Scientist: The target is a HigB family toxin from a type II toxin-antitoxin system: MRVISRKPLNEFARLYPDSQPGLSAWWKIMKAKSYERPSALKRDFPSASFIGGETTVFNIGGNKYRLVANIVYTMRTVFVEGVYTHIEYDRLTRAGLLGS

The starting binder is an antibody Fv: VH: QVQLQESGPGLVKPSETLSLTCSVSGASITSNQSIWIRQPAGKGLEWIGRFSKTGELDYNPSLRSRVTMSVDTSKNQFSLKLTSVTAADTAVYYCARMEVSNRGGKIDIYWGQGTLVTVSS VL: DIQMTQSPATLSASVGDRVSITCRASQSVLNWLAWYQQKPGKAPKLLIYKASNLQSGVPSRFSGSGSGSEFTLTISSLQPDDFAIYYCQQLLEVMSTFGQGTKVEIK

Modelled complex:
Amino acid sequence: MRVISRKPLNEFARLYPDSQPGLSAWWKIMKAKSYERPSALKRDFPSASFIGGETTVFNIGGNKYRLVANIVYTMRTVFVEGVYTHIEYDRLTRAGLLGS
Amino acid sequence: QVQLQESGPGLVKPSETLSLTCSVSGASITSNQSIWIRQPAGKGLEWIGRFSKTGELDYNPSLRSRVTMSVDTSKNQFSLKLTSVTAADTAVYYCARMEVSNRGGKIDIYWGQGTLVTVSS
Amino acid sequence: DIQMTQSPATLSASVGDRVSITCRASQSVLNWLAWYQQKPGKAPKLLIYKASNLQSGVPSRFSGSGSGSEFTLTISSLQPDDFAIYYCQQLLEVMSTFGQGTKVEIK
């Protein structure tokens, strides 16, 4: 998949260094694979959540962190919206700030 | 394009109920958040309440005992009622819509033109 | 409740000046901050969303910066059309809150 961009991952890992292994693994898999539909992605990321539209949420470091991405399967492109702590993610959900 | 328009009486007597309707064109009111905001003359903006895209209803705690919002999906309208009004409720009332895109996390916030409601005897 | 405090309350400047308006939140709002321009008798117009993203159709002389609890709106070269009141709004909580406004006066 084409991934845009690594910057949010690097910035988050500076603030939360224990997120680095999970983010690096996620990046490596996403750059190496080409997913044509959500079911194909779910095989590599069984805990991924599809919250509507093209928005997908990945668990990083168990339940500590969430990576939020918009995935356009027809373009083979992943747009990283951000990486959040579990608490920050819950606030975004309540406020309706996550896509779809 | 998405457009919002407030309608309702511009003059309301003290102790009565203020009632406003927002008509939305260019999008379904069930697809994103519907919001009421007010602004007293020469003052700041005050959030009143919202209807989420999942049907959740939230009100400003300071107004909650007097506020009711409702939705008419067949007319693509949402409404505000504020009971037991006083002169302090005199303001320009805006309806608004917040859209959150699933592409790049873009946010669009659309405002109606506003309607002045005066509370006076 | 997250309180938003703007400064200055009034800003007087000449056409062509660089001006900056500051907004401070009582708690972190991450980057979930919007900036608005409001002219007399008009609804607020969205300028900036998510702290730094310029809304479509807004002139490039407007820019936003900051994250967490401190944010800045900058106008790089003030134009006569920029005479207005500017508001910040936090979007992180369901009950959103606004700064009290900054009036920009052109000398």
């Amino acid at each position: 998949m084409r991934v845009i961009s690594r910057k949010p991952l690097n910035e988050f890992a500076r603030l939360y260094p224990d997120s680095q292994p999970g983010l690096s693994a996620w990046w490596k898999i996403m750059k190496a694979k080409s997913y044509e539909r959500p079911s194909a992605l779910k095989r590599d990321f069984p805990s991924a959540s599809f919250i509507g539209g093209e928005t997908t949420v990945f668990n990083i470091g168990g339940n500590k962190y969430r990576l939020v991405a918009n995935i356009v399967y027809t373009m083979r492109t992943v747009f990283v919206e951000g990486v959040y702590t579990h608490i920050e993610y819950d606030r975004l959900t309540r406020a309706g700030l996550l896509g779809s | 394009q998405v457009q919002l328009q407030e309608s309702g009486p511009g003059l309301v007597k003290p102790s009565e109920t203020l009632s406003l309707t927002c008509s939305v064109s260019g999008a379904s009111i069930t697809s994103n958040q519907s919001i009421w905001i007010r602004q007293p003359a020469g003052k700041g903006l005050e959030w009143i309440g919202r209807f989420s895209k999942t049907g959740e209803l939230d009100y400003n705690p300071s107004l909650r005992s007097r506020v009711t919002m409702s939705v008419d999906t067949s007319k693509n309208q949402f409404s505000l009622k504020l009971t037991s009004v006083t002169a302090a409720d005199t303001a320009v009332y805006y309806c608004a819509r917040m859209e959150v895109s699933n592409r790049g996390g873009k946010i669009d916030i659309y405002w109606g033109q506003g309607t002045l409601v005066t509370v006076s005897s | 409740d997250i309180q938003m405090t703007q400064s200055p309350a009034t800003l007087s400047a000449s056409v062509g000046d660089r001006v900056s308006i500051t907004c401070r939140a009582s708690q972190s709002v991450l980057n979930w901050l919007a900036w608005y321009q409001q002219k007399p008798g008009k609804a607020p117009k969205l300028l900036i969303y998510k702290a730094s993203n310029l809304q479509s159709g807004v002139p490039s002389r407007f820019s936003g910066s900051g994250s967490g609890s401190e944010f800045t709106l900058t106008i790089s070269s003030l134009q006569p059309d920029d005479f207005a009141i500017y508001y910040c709004q936090q979007l992180l909580e369901v009950m959103s809150t606004f700064g009290q406004g900054t009036k920009v006066e052109i000398k």

Where do they meet?

Colleague: Mainly along the target's helix from E88 to A95 and the tail from G96 to S100, with CDR-H3 reaching strand residue N70. H: and L: mark the binder's heavy and light chains, each numbered sequentially, and unprefixed residues are the target's. Every structure and outcome here is computed, not measured.

Scientist: Is H:R103N/L:S28W tolerated without loss of affinity?

Colleague: No, predicted affinity falls. In CDR-H3, H:R103 only grazes N70, while the asparagine lies against T55 and hydrogen bonds through the backbone. In CDR-L1, position 28 skims R91 as either serine or tryptophan. These contacts don't explain the loss, and neither edit can be blamed alone.

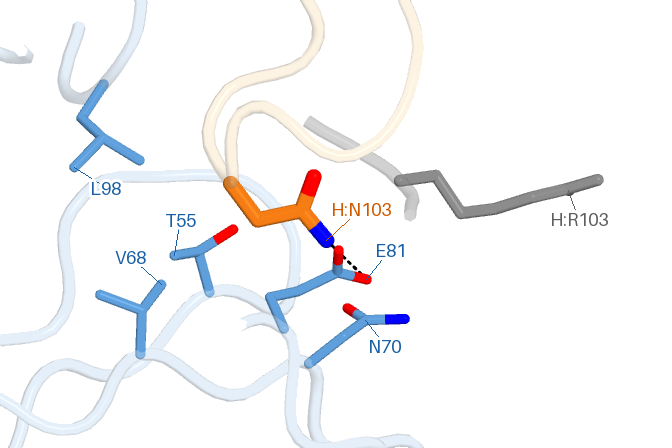
H:R103N near T55 and N70, with the old binder laid onto the new pose, the old side chain gray, the new one orange and target residues blue. These views use one predicted model apiece and draw its polar contacts as dashes; a bond that most other predictions lack is treated as absent in the text.

Scientist: Does L:L92M reduce binding?

Colleague: No, predicted binding holds. This CDR-L3 leucine rests against the target's R91 and L92, and methionine shifts to E88 and R91. One flexible, nonpolar side chain seems to substitute for another, and the incumbent, our best design so far, stays.

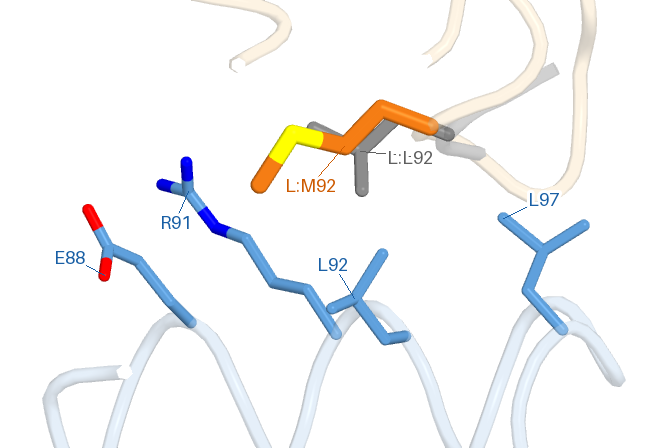
L:L92M with the target's E88, R91 and L92.

Scientist: Is binding stronger or weaker with L:W32L/L:L92P?

Colleague: Much weaker, by prediction. Originally L:W32 in CDR-L1 covers the target's L92 and L97, and L:L92 meets the helix. The variant cannot be placed reliably, so its contacts are unknown. Losing the aromatic ring, constraining CDR-L3 with proline, or both could be responsible.

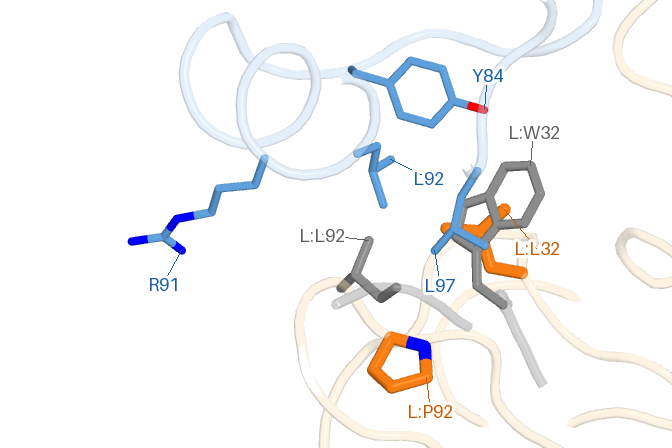
L:W32L/L:L92P with the target's Y84, R91, L92 and L97.

Scientist: What is the verdict on L:L30P: tighter, looser or the same?

Colleague: Far looser in the model. Leucine and proline both touch E88 from CDR-L1, and the variant even adds an H:E56 salt bridge to R94 and contact between L:W32 and Y84. The contacts don't account for it, though proline may strain the loop.

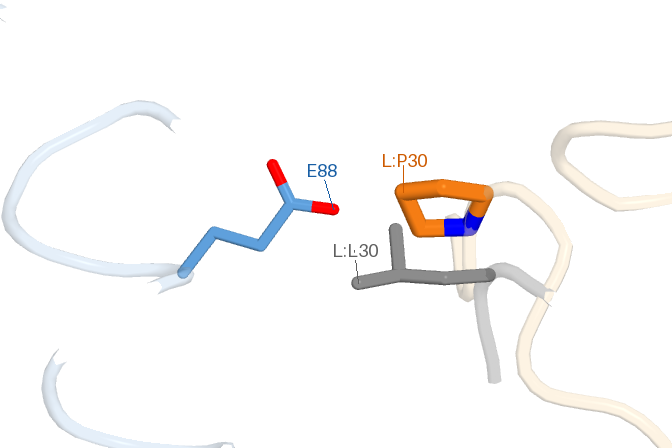
L:L30P beside E88.

Scientist: Is H:M98L/H:N102G beneficial, detrimental or neutral?

Colleague: Beneficial, as predicted, so this becomes the incumbent. Both edits are in CDR-H3. Leucine makes less contact with L97 than methionine does, while glycine keeps the backbone hydrogen bond to N70 and adds one to T55. Glycine's flexibility may let the loop settle against the strands, but the two contributions can't be separated.

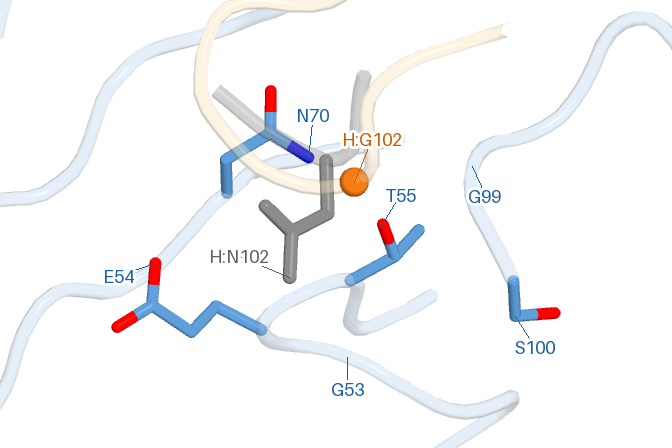
H:N102G near E54, T55 and N70.

Scientist: Does H:V100Y weaken or strengthen the grip?

Colleague: It greatly weakens the predicted grip. The CDR-H3 valine sits against L97. Tyrosine spreads over L97, L98, G99 and E81, and hydrogen bonds to E81. Despite that broader contact, the ring may be too bulky for the space beside the tail.

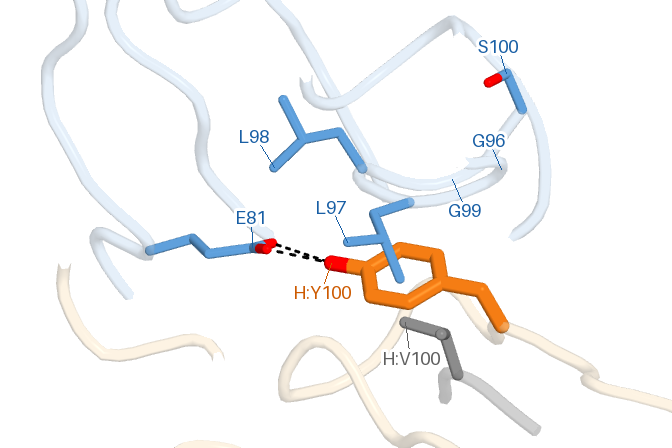
H:V100Y with E81, L97, L98 and G99.

Scientist: Can the binder take H:Q33R/L:V94I without losing affinity?

Colleague: No, computed affinity drops sharply. Glutamine in CDR-H1 hydrogen bonds to the A95 backbone, whereas arginine bonds to that of G96. In CDR-L3, valine's packing against R94 becomes a glancing isoleucine contact with R94 and A95. CDR-L1 gains contacts along the helix but loses Y84, H:R50 releases the R94 backbone, and H:V100 leaves L97. Either larger side chain might be displacing the binder.

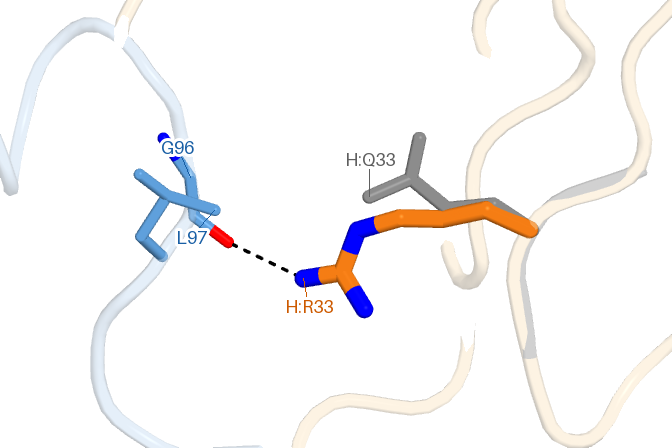
H:Q33R near G96 and L97, with the old binder laid onto the new pose.

Scientist: Does H:E56D cut into binding?

Colleague: No, modelled binding is about the same, and the incumbent stays. This CDR-H2 glutamate only brushes R94, and the shorter aspartate has no consistent contact, so there is apparently little to lose.

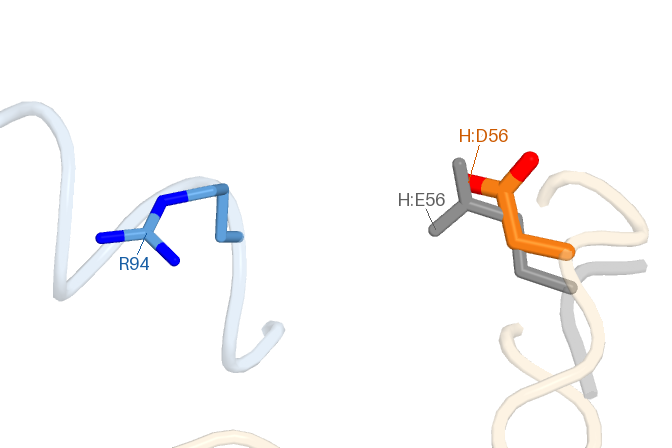
H:E56D near R94.

Scientist: Stronger or weaker for H:R103K?

Colleague: Stronger, in the prediction, and it is the new incumbent. Arginine, now forming a salt bridge with E54, gives way to a lysine that lies against that residue. H:G102 gains a backbone-to-backbone hydrogen bond with E54, and L:V94 picks up A95. The slimmer side chain may let the backbones approach while keeping positive charge near the glutamate.

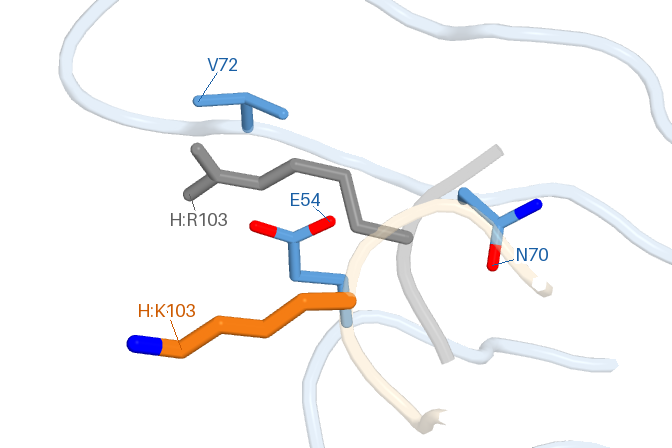
H:R103K with E54, N70 and V72.

Scientist: Is H:G104S tighter, looser or the same?

Colleague: It is predicted to be looser. This CDR-H3 glycine lightly touches E54, N70 and E81, and serine retains only the last two. Its hydroxyl gains no hydrogen bond to the target, and the loop may need a shape that comes more easily to glycine.

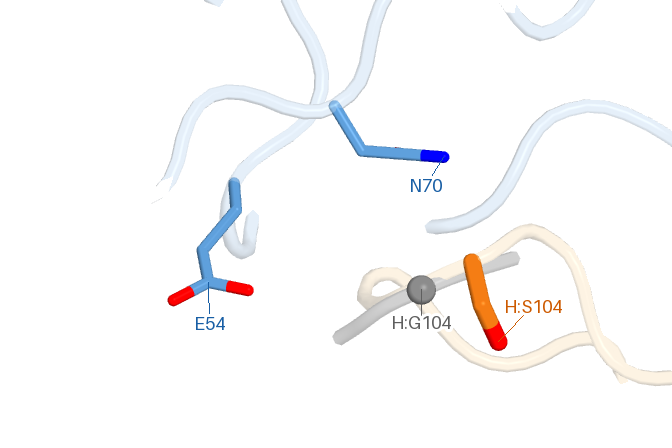
H:G104S near E54 and N70.

Scientist: How would you label L:L30P on the present incumbent?

Colleague: Strongly detrimental, again as a prediction. Both residues contact Y84 and E88. L:Q27 and L:W32 gain hydrogen bonds to R91 and Y84, and H:K53 switches its S100 bond to the backbone. However, H:V100 loses G99 and H:G102 loses its bond to E54. Two large losses in different backgrounds suggest that proline distorts CDR-L1.

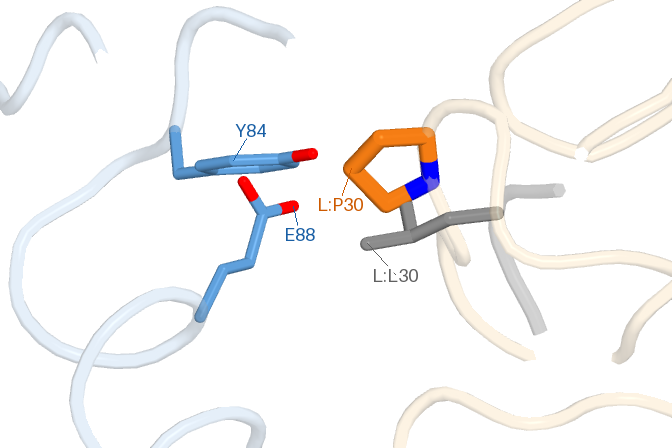
L:L30P beside Y84 and E88.

Scientist: What does H:G105V/L:V94L do to the grip?

Colleague: The modelled grip weakens greatly. Glycine in CDR-H3 skims N70 and E81, and valine only E81. In CDR-L3, leucine keeps R94 but loses A95. The hydrogen bonds from H:K53 to S100 and H:G102 to E54 also disappear. Added bulk at either position could unseat the binder.

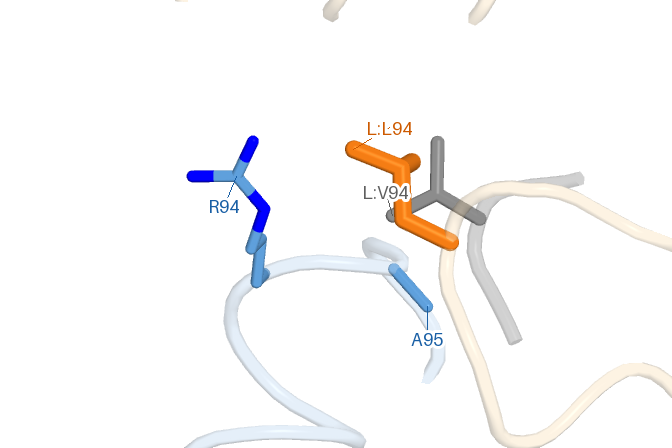
L:V94L beside R94 and A95.

Scientist: Is L:W32F tolerated?

Colleague: Yes, and predicted affinity even improves, making this the incumbent. Phenylalanine covers the target's L92 and L97 just as tryptophan does. The contacts don't reveal the reason, but a smaller, wholly nonpolar ring may fit those leucines better.

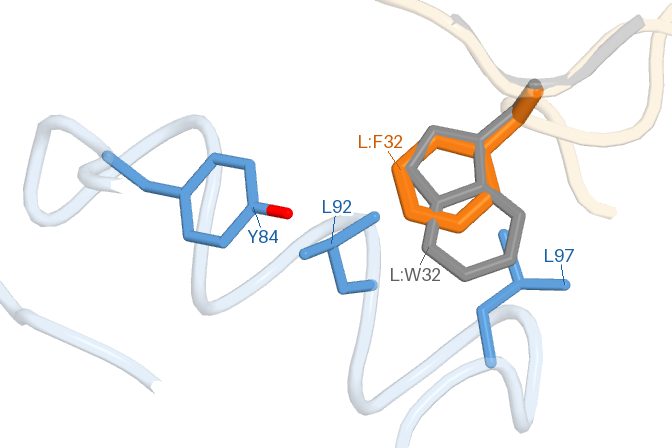
L:W32F with the target's Y84, L92 and L97.

Scientist: Does H:Q33L reduce binding?

Colleague: Yes, it reduces predicted binding. Leucine cannot make glutamine's hydrogen bond to the A95 backbone and merely grazes A95 and G96. H:R50 gains a bond to that backbone, and L:L91 and L:L92 gain contacts with the target's L97 and L92, but apparently these don't compensate.

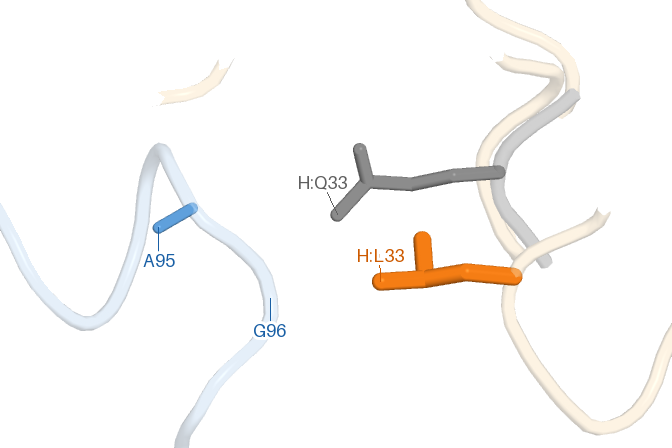
H:Q33L beside A95 and G96.

Scientist: Which word fits H:V100L, stronger or weaker?

Colleague: Weaker, by a large predicted margin. Both side chains contact L97, L98 and G99. The light chain gains contacts with the target's Y84 and L92, but H:G102 and H:K103 lose E54, and H:K53 loses its bond to S100. Together with the tyrosine result, this suggests that side chains larger than valine push CDR-H3 out of place.

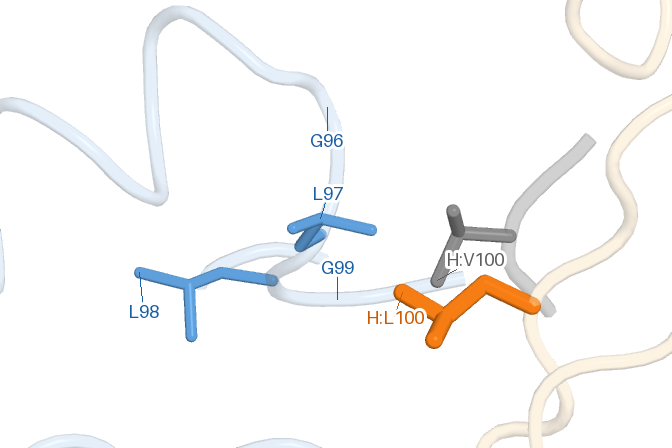
H:V100L with L97, L98 and G99.

Scientist: And the verdict on L:L92K?

Colleague: Much looser, the model predicts. Leucine rests against R91. Lysine forms a salt bridge with E88 but puts positive charge beside R91, and the L:E93 salt bridge to R91 is lost, though H:G102 gains a bond to T55. Since neutral methionine is tolerated here, charge is the likely problem.

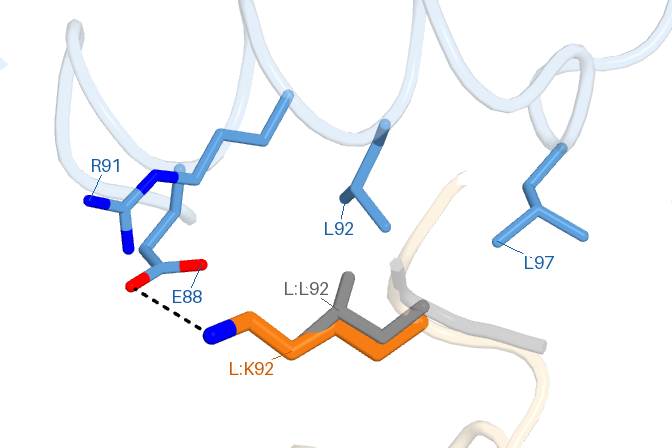
L:L92K with E88 and R91.

Scientist: Which design comes out best overall?

Colleague: The one carrying H:M98L/H:N102G/H:R103K/L:W32F. Its predicted binding is far better than the starting binder's, and its interface is modelled with confidence.

Its sequence is: VH: QVQLQESGPGLVKPSETLSLTCSVSGASITSNQSIWIRQPAGKGLEWIGRFSKTGELDYNPSLRSRVTMSVDTSKNQFSLKLTSVTAADTAVYYCARLEVSGKGGKIDIYWGQGTLVTVSS VL: DIQMTQSPATLSASVGDRVSITCRASQSVLNFLAWYQQKPGKAPKLLIYKASNLQSGVPSRFSGSGSGSEFTLTISSLQPDDFAIYYCQQLLEVMSTFGQGTKVEIK

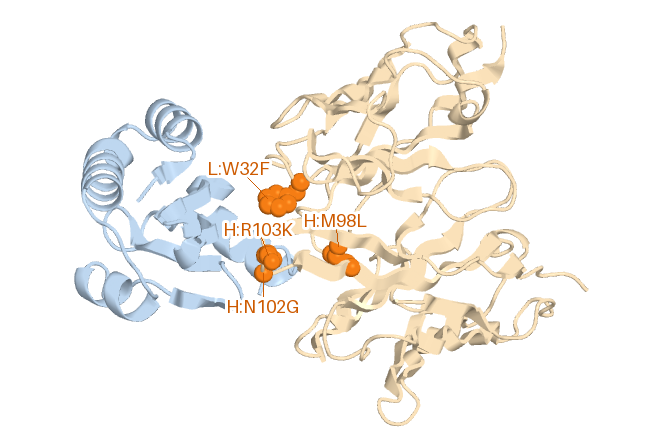
The whole final complex, with the target pale blue, the binder pale orange and side chains that differ from the start as orange spheres.

Scientist: So what does this target want from a binder?

Colleague: The predictions favor closely fitted nonpolar side chains against the helix and tail. That means phenylalanine at L:32 over the target's L92 and L97, compact valine at H:100 against L97 through G99, leucine at L:30 beside Y84 and E88, and uncharged leucine or methionine at L:92 against R91. L:V94 covers R94 and A95, though its replacements appear only in paired edits.

Polar contacts surround that core. H:Q33 and H:R50 hydrogen bond to the A95 and R94 backbones, and H:K53 to S100. Salt bridges join H:D58 to R94, L:E93 to R91 and L:K50 to E81. In CDR-H3, the favored arrangement has H:G102 bonding to the E54 backbone, lysine at H:103 alongside, and glycine kept at H:104.

The predictions argue against proline at L:30, extra bulk at H:100, positive charge at L:92 and a nonpolar replacement for H:Q33. A new hydrogen bond or salt bridge is not enough on its own, since several variants gain one and still lose predicted affinity.